# Fitting an antibody to a helical face of NOM1

This site on human Nucleolar MIF4G domain-containing protein 1 (NOM1) mixes nonpolar side chains with acids and bases. An antibody Fv has to cover the greasy patches without stripping water from charges it cannot pair.

Target: KKHVKGLLNRLSEPNMASISGQLEELYMAHSRKDMNDTLTSALMGACVTASAMPSRLMMEHVLLVSILHHTVGIEVGAHFLEAVVRKFDAIYKYGSEGKECDNLFTVIAHLYNFHVVQSLLIFDILKKLIGTFTEKDIELILLMLKNVGFSLRKDDALSLKELITEAQTKASGAGSEFQDQTRIRFMLETMLALKNND

Starting Fv: VH: QVQLVQSGAEVKKPGSSVKVSCKASGYTFDSYAMHWVRQAPGQGLEWIGRIIPIFDTANYNQKFKGRATITADKSTSTAYMELSSLRSEDTAVYYCARDRLYSHSYFDYWGQGTLVTVSS VL: QIQLTQSPSSLSASVGDRVTITCSASSSVHYMYWYQQKPGKAPKAWIYYASSLESGVPSRFSGSGSGTDYTLTISSLQPEDFATYYCQQYHRYPLTFGGGTKVEIK

This is the structural model for those sequences.
Amino acid sequence: KKHVKGLLNRLSEPNMASISGQLEELYMAHSRKDMNDTLTSALMGACVTASAMPSRLMMEHVLLVSILHHTVGIEVGAHFLEAVVRKFDAIYKYGSEGKECDNLFTVIAHLYNFHVVQSLLIFDILKKLIGTFTEKDIELILLMLKNVGFSLRKDDALSLKELITEAQTKASGAGSEFQDQTRIRFMLETMLALKNND
Amino acid sequence: QVQLVQSGAEVKKPGSSVKVSCKASGYTFDSYAMHWVRQAPGQGLEWIGRIIPIFDTANYNQKFKGRATITADKSTSTAYMELSSLRSEDTAVYYCARDRLYSHSYFDYWGQGTLVTVSS
Amino acid sequence: QIQLTQSPSSLSASVGDRVTITCSASSSVHYMYWYQQKPGKAPKAWIYYASSLESGVPSRFSGSGSGTDYTLTISSLQPEDFATYYCQQYHRYPLTFGGGTKVEIK
């Protein structure tokens, strides 16, 4: 609804408690399905655009999801996550324009950091990117590791080590086909720094 | 209404394989993870593994890696768990269980269970 | 893997008693999950995020804890509460369950 969009347009860290409280009231006054549909649509429209979105603004929108996920119910985050995952699948298959994919990955990273999703999503996405191993995939791997690398190590160091091994194997087999080896090398250095707690 | 309906009980000989099915209805199948959990008679619950149908990816408890295969058929909304090289200690009730895709897991709906008996 | 130790493994109690079941993790987890299972039935989701009750769970149930130590409490035991209760973690694969606590009528 127009009211939900208005609340999101005003969202900031200082007013987070007021905005979340008003959304909680709307959840009590309307069906959960209608509220989840409306909130998810508004958030996707705000966060997953072709334009770059300021990092802090993106984080504040995702933090709101996390607050409502924990205060209203897990269906809030789950409904939003389903939209995010379906959007990722569509973008990955059919492409995207501008910063849409980067914004989506940042949303996913924040959902993990705010405990709406588990590390499993991140590992599944990274393994998929390593499997296809294109230049865009390498950039997306780097974007994700920048945002969640230390959290992944803390949550599941063994899975991270296995991921690094997969990436190393893929890189050695694919090196002659890439125009620019520098980004592959940087990816491997970043992963090794995470492994060694650098 | 969410339902998980499993295939019927099986009696198997040691060394053979079993494939248990779990047909889902009442929700968007590929939006949730499907887990497999077993319970030996008089025993507790043991996680076997899970599949994420939208990504077609499975993850296994290392105890079962090499013997267990978890698959999904999105067109029929059916998950499968196959366990090979069966032993008598594999006698158990096998459950499928749904969780929210990638959210902190808890199993909100369970199948009715499939008893697999392994005896010579 | 993260081992979950439930205590006690069984208990006998009377209707109206306060019952406390503990679950101790071998390393810290973010949250704990609880299931109720009656004989011959599949487990049912009961408590999630350590303290949130699943829909339909009576308010006499509560969950608490953080880190490694979690509890499930029944404030006034009722006849329908006699069951086995399992804790479960999903902080790290493999997912693991506690050994269960069987609550029996005295």

All structures and outcomes here are computed, and none has been checked by experiment. Numbering runs sequentially along each chain. Antibody residues are marked heavy or light; the rest belong to NOM1.

## Trial 1

Histidine goes in place of heavy Ser31, which hydrogen-bonds to Arg86, and valine in place of heavy Arg50, which salt-bridges to Asp124. Predicted binding is essentially unchanged, so the starting design remains the incumbent. The histidine rests against Arg86, the bridge disappears and the pose shifts, with new contacts perhaps offsetting the losses.

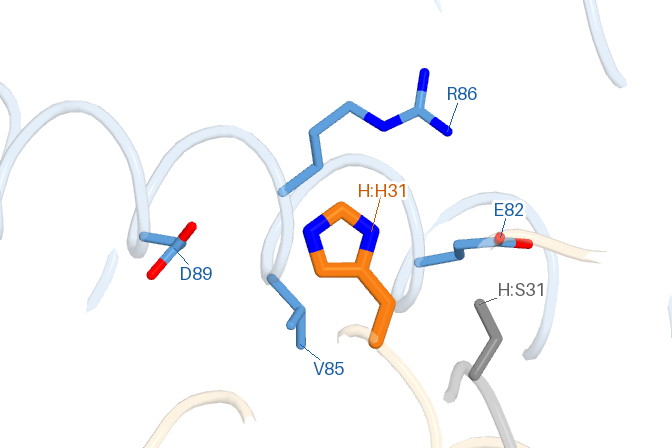
Histidine (orange) in place of heavy Ser31 (gray), near target Glu82 and Arg86 (blue). In every panel, a dashed line is a polar contact in that particular model; the discussion ignores those that don't recur across predictions.

## Trial 2

Next come glutamate in place of heavy Asp30, which pairs with Arg86, and glycine in place of heavy His104, which contacts His115 and hydrogen-bonds to its backbone. Predicted binding holds level, and the incumbent stays. Glutamate preserves the salt bridge, while glycine gives up His115, suggesting that contact is dispensable.

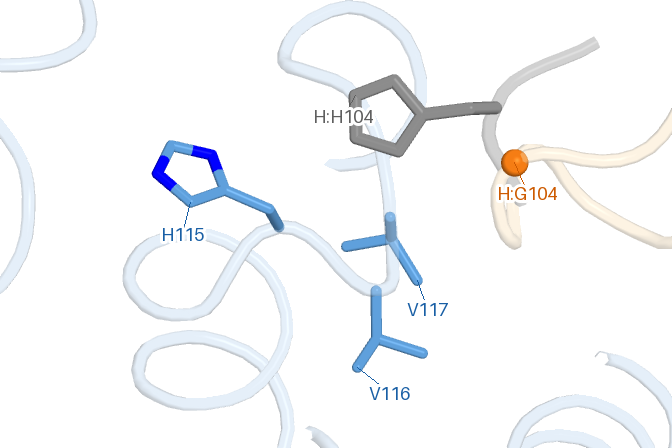
Glycine in place of heavy His104, near target His115 and Val116.

## Trial 3

Glycine in place of heavy His104 returns, with isoleucine in place of heavy Leu101, which grazes Leu81 and Val85. Predicted binding is stronger, and both are kept. The new residues only brush Gln118 and Leu121, respectively, but heavy Asn59 gains a hydrogen bond to Asp124 and heavy Tyr102 reaches Glu82. The benefit may therefore be indirect.

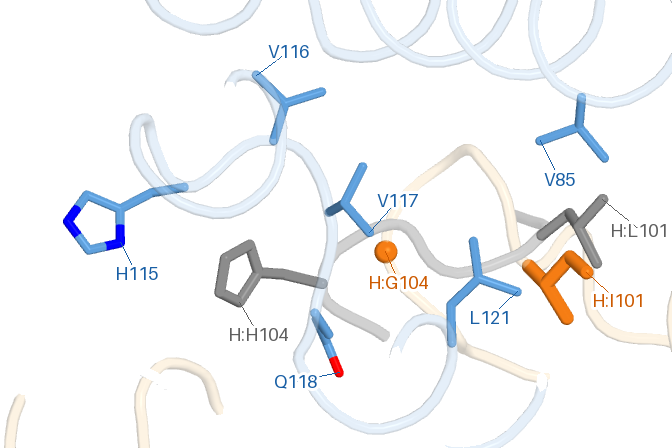
Glycine and isoleucine in place of heavy His104 and Leu101, near target Gln118 and Leu121.

## Trial 4

Leucine goes in place of heavy Ile101, which skims Leu121, and tyrosine in place of light Leu95, which skims Leu120. The pair makes predicted binding much weaker. Tyrosine settles against Leu120, while leucine lies against His69, Ile74 and Ala78. Heavy Tyr102 loses Ala78 and Glu82, possibly displaced by its neighbor.

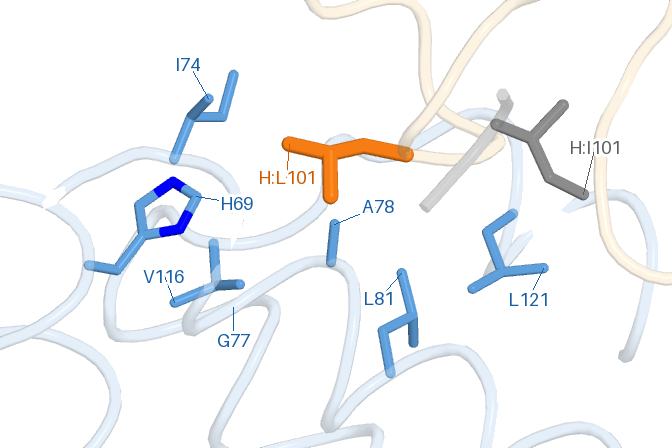
Leucine in place of heavy Ile101, near target His69, Ile74 and Ala78.

## Trial 5

Light Tyr49 hydrogen-bonds to His69 and leans on Ile74. With alanine in its place, predicted binding is weaker. Alanine reaches neither partner, and across the interface heavy Asn59 loses its bond to Asp124, so the cost may not be purely local.

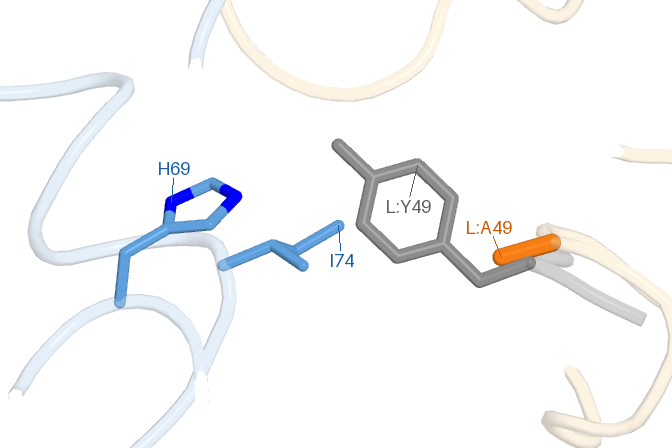
Alanine in place of light Tyr49, near target His69 and Ile74.

## Trial 6

This trial puts valine in place of heavy Thr57, which scarcely reaches Lys128. Stronger predicted binding makes it the incumbent. Valine nestles against Asp124 and Lys128. Exchanging a hydroxyl for a methyl probably suits the carbon stems of these charged side chains.

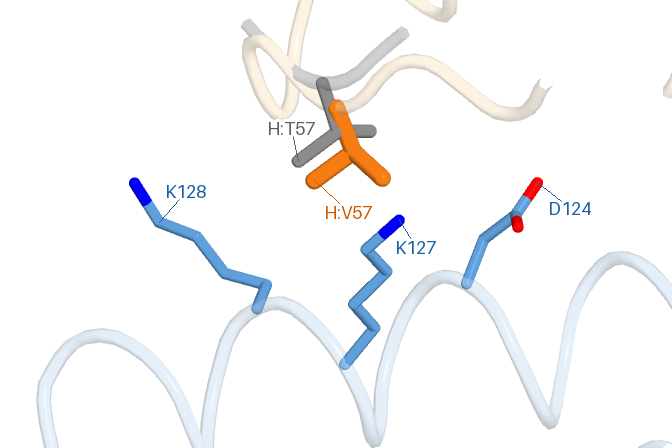
Valine in place of heavy Thr57, near target Asp124 and Lys128.

## Trial 7

Threonine goes in place of both heavy Ala33 and heavy Val57, and leucine in place of heavy Ile101. Only the valine has steady partners, Asp124 and Lys128. Predicted binding comes out far weaker. Neither threonine holds a contact, and leucine again occupies Ala78 as heavy Tyr102 leaves it. Both that rearrangement and the missing valine plausibly contribute.

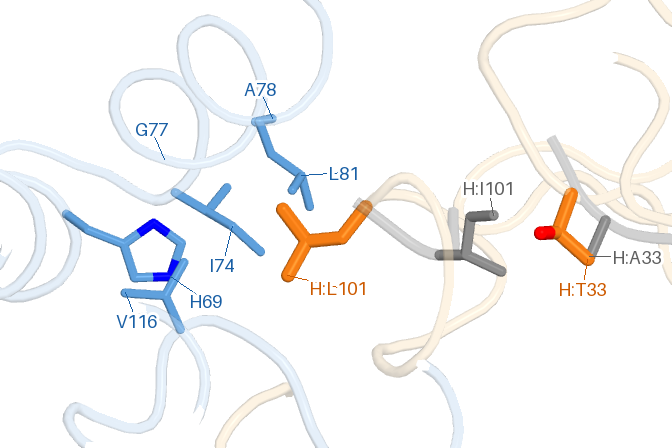
Leucine and threonine in place of heavy Ile101 and Ala33, with target Ile74 and Ala78.

## Trial 8

Threonine in place of heavy Val57 now accompanies alanine in place of both heavy Ser103, which grazes Ile74 and Ala78, and light Tyr49, which touches Ile74. Predicted binding weakens sharply. Threonine hydrogen-bonds to the Asp124 backbone and heavy Ala103 pairs backbones with Val116, but light Ala49 has no partner. Heavy Arg100 also loses its salt bridge to Glu75, and such losses seem to outweigh the gains.

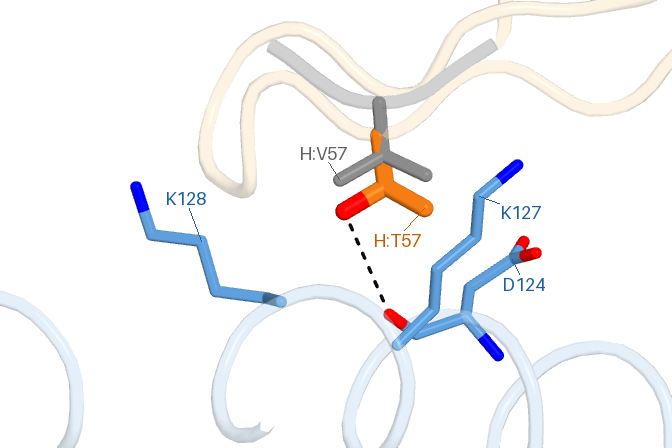
Threonine in place of heavy Val57, near target Asp124 and Lys127.

## Trial 9

Threonine in place of heavy Val57 and alanine in place of heavy Ser103 are tried with the light chain untouched. Predicted binding is weaker than the incumbent's. Alanine meets Gly77 and Ala78, while threonine only skims the valine's partners. The milder loss suggests that light Ala49 added to the previous penalty.

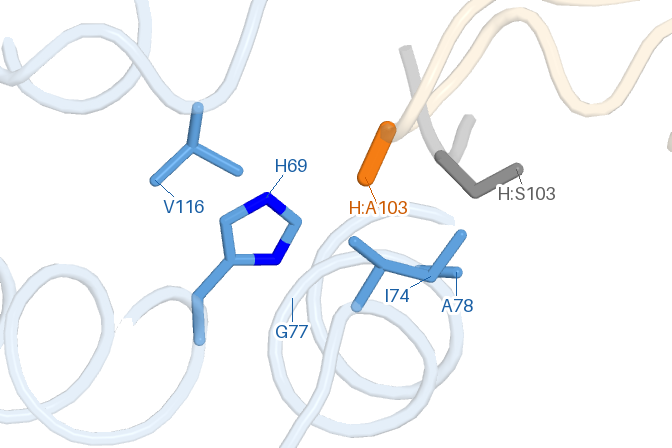
Alanine in place of heavy Ser103, near target Gly77 and Ala78.

## Trial 10

Glycine goes in place of heavy Tyr27, leucine in place of heavy Ile101, and asparagine in place of light His30. The histidine brushes Asp155; the others lack steady contacts. Predicted binding strengthens, and all three carry forward.

This time leucine lies against Leu121, so its effect seems to depend on context. Asparagine grazes Gln118. Glycine has no partner, but nearby heavy Thr28 and heavy Tyr32 engage Glu82, perhaps because their loop bends more freely. No single substitution can take the credit.

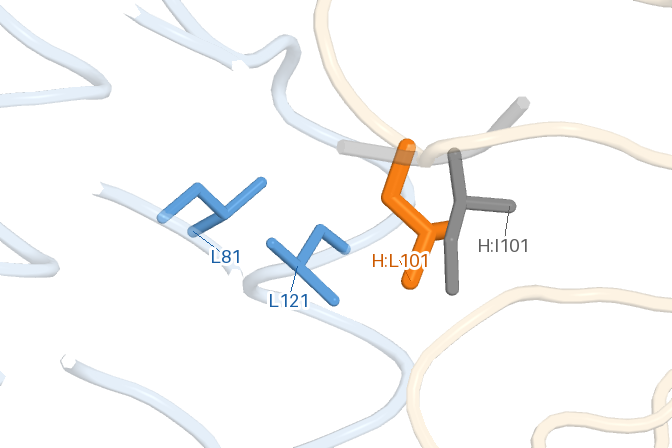
Leucine in place of heavy Ile101, near target Leu81 and Leu121.

## Trial 11

Arginine goes in place of heavy Ile54, which covers Val85, Arg86 and Asp89. With it come isoleucine in place of heavy Val57, which contacts Asp124, Lys127 and Lys128, and histidine in place of light Asn30, beside Gln118. The result is much weaker predicted binding.

Arginine bridges to Asp89 but brings positive charge close to Arg86, a likely penalty. Isoleucine loses Lys127, and although histidine hydrogen-bonds to Asp155, heavy Thr28 and heavy Tyr32 release Glu82.

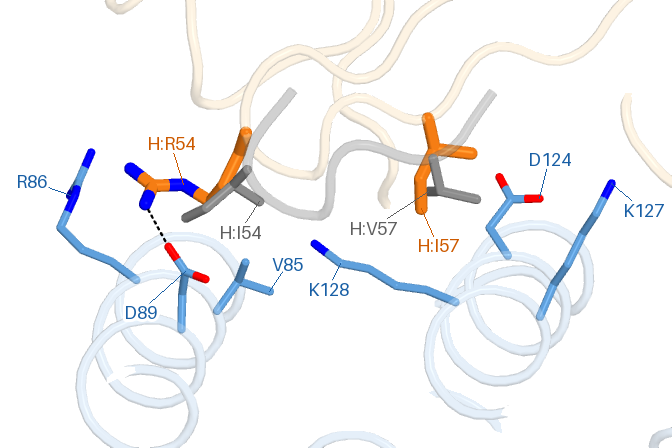
Arginine and isoleucine in place of heavy Ile54 and Val57, near target Arg86, Asp89 and Lys128.

## Trial 12

Isoleucine in place of heavy Val57 comes with tyrosine in place of the contact-free heavy Gly27 and aspartate in place of light Tyr49, which touches His69, His70 and Ile74. Predicted binding is weaker. Neither the aspartate nor the new tyrosine finds a partner, and isoleucine again misses Lys127, hinting that valine fits better.

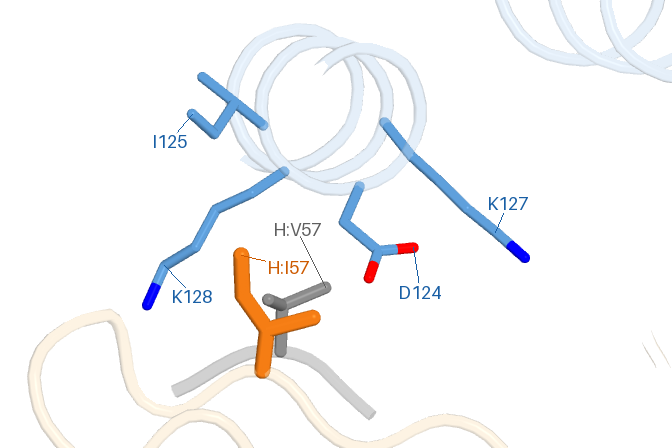
Isoleucine in place of heavy Val57, near target Asp124, Lys127 and Lys128.

## Trial 13

Methionine goes in place of light Tyr48, a framework residue against Ile74, and threonine in place of light Tyr49, which hydrogen-bonds to His69. Predicted binding is slightly stronger, giving a new incumbent. Neither replacement steadily touches NOM1, and Gln118 trades a hydrogen bond with light Tyr33 for one with the light Tyr90 backbone. These contacts do not explain the gain.

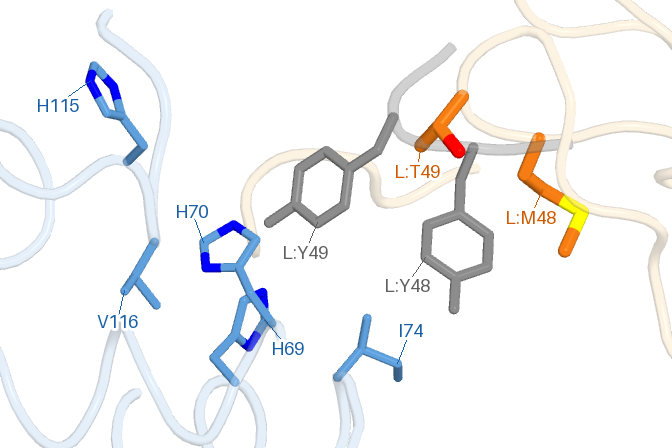
Methionine and threonine in place of light Tyr48 and Tyr49, near target His69 and Ile74.

## Trial 14

Heavy Ser103 now lies along Val116 and Val117, sharing a backbone hydrogen bond with the former. Isoleucine in its place leaves predicted binding about the same and is not kept. It retains that bond and adds His115 and Gln118, but lost heavy-chain contacts with Lys128 may cancel any benefit.

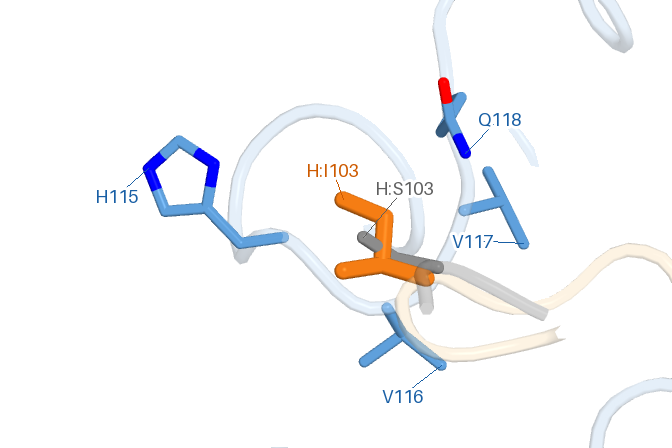
Isoleucine in place of heavy Ser103, near target His115 through Gln118.

## Trial 15

Lysine goes in place of heavy Val57, still against Asp124, Lys127 and Lys128, with tyrosine in place of light Met48 and alanine in place of light Thr49, both without steady partners. Predicted binding weakens. Neither light-chain replacement engages NOM1, and lysine keeps only Lys128, probably a poor match for a patch already bearing two lysines.

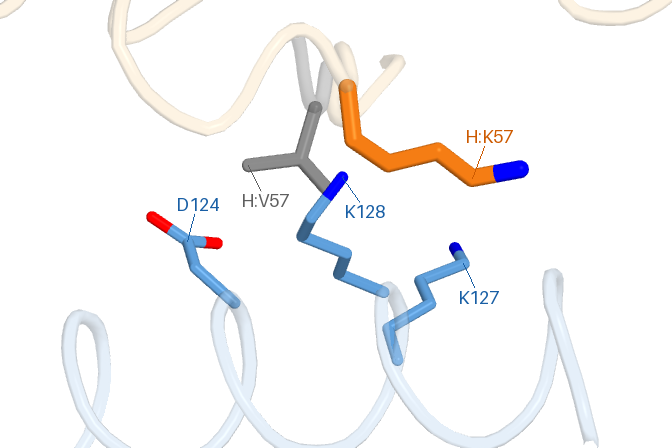
Lysine in place of heavy Val57, near target Asp124, Lys127 and Lys128.

## What the predictions favor

The best design comes from trial 13, with a confidently modelled interface and far stronger predicted binding than the start. It carries heavy Gly27, Val57 and Gly104, and light Asn30, Met48 and Thr49; heavy position 101 is leucine again.

Final Fv: VH: QVQLVQSGAEVKKPGSSVKVSCKASGGTFDSYAMHWVRQAPGQGLEWIGRIIPIFDVANYNQKFKGRATITADKSTSTAYMELSSLRSEDTAVYYCARDRLYSGSYFDYWGQGTLVTVSS VL: QIQLTQSPSSLSASVGDRVTITCSASSSVNYMYWYQQKPGKAPKAWIMTASSLESGVPSRFSGSGSGTDYTLTISSLQPEDFATYYCQQYHRYPLTFGGGTKVEIK

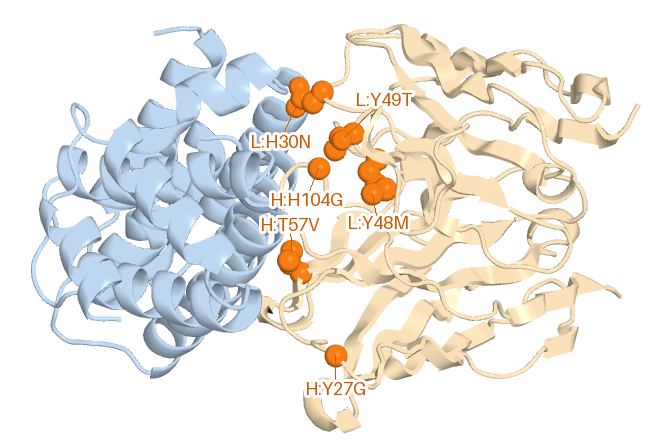
The final complex, with NOM1 pale blue, the Fv pale orange and side chains differing from the start as orange spheres.

The predictions favor nonpolar side chains on the second heavy-chain binding loop: heavy Ile54 and Phe55 over the Val85 patch, and heavy Val57, the only gain isolated by a single substitution, against Asp124, Lys127 and Lys128.

The target's acids take polar partners: heavy Arg50, heavy Asn59 and light Tyr93 for Asp124, heavy Thr28 and Tyr32 for Glu82, and heavy Arg100 for Glu75. Heavy Tyr102 covers Ile74 and Ala78, while heavy Ser103 and light Arg92 hydrogen-bond to target backbone.

On evidence mostly from combined substitutions, the predictions discourage arginine at heavy 54, polar or larger residues at heavy 57, and changes that pull heavy Tyr102 off Ala78. Designs with alanine or aspartate at light 49 also fare worse, although threonine there, alongside light Met48, is accommodated without any steady contact.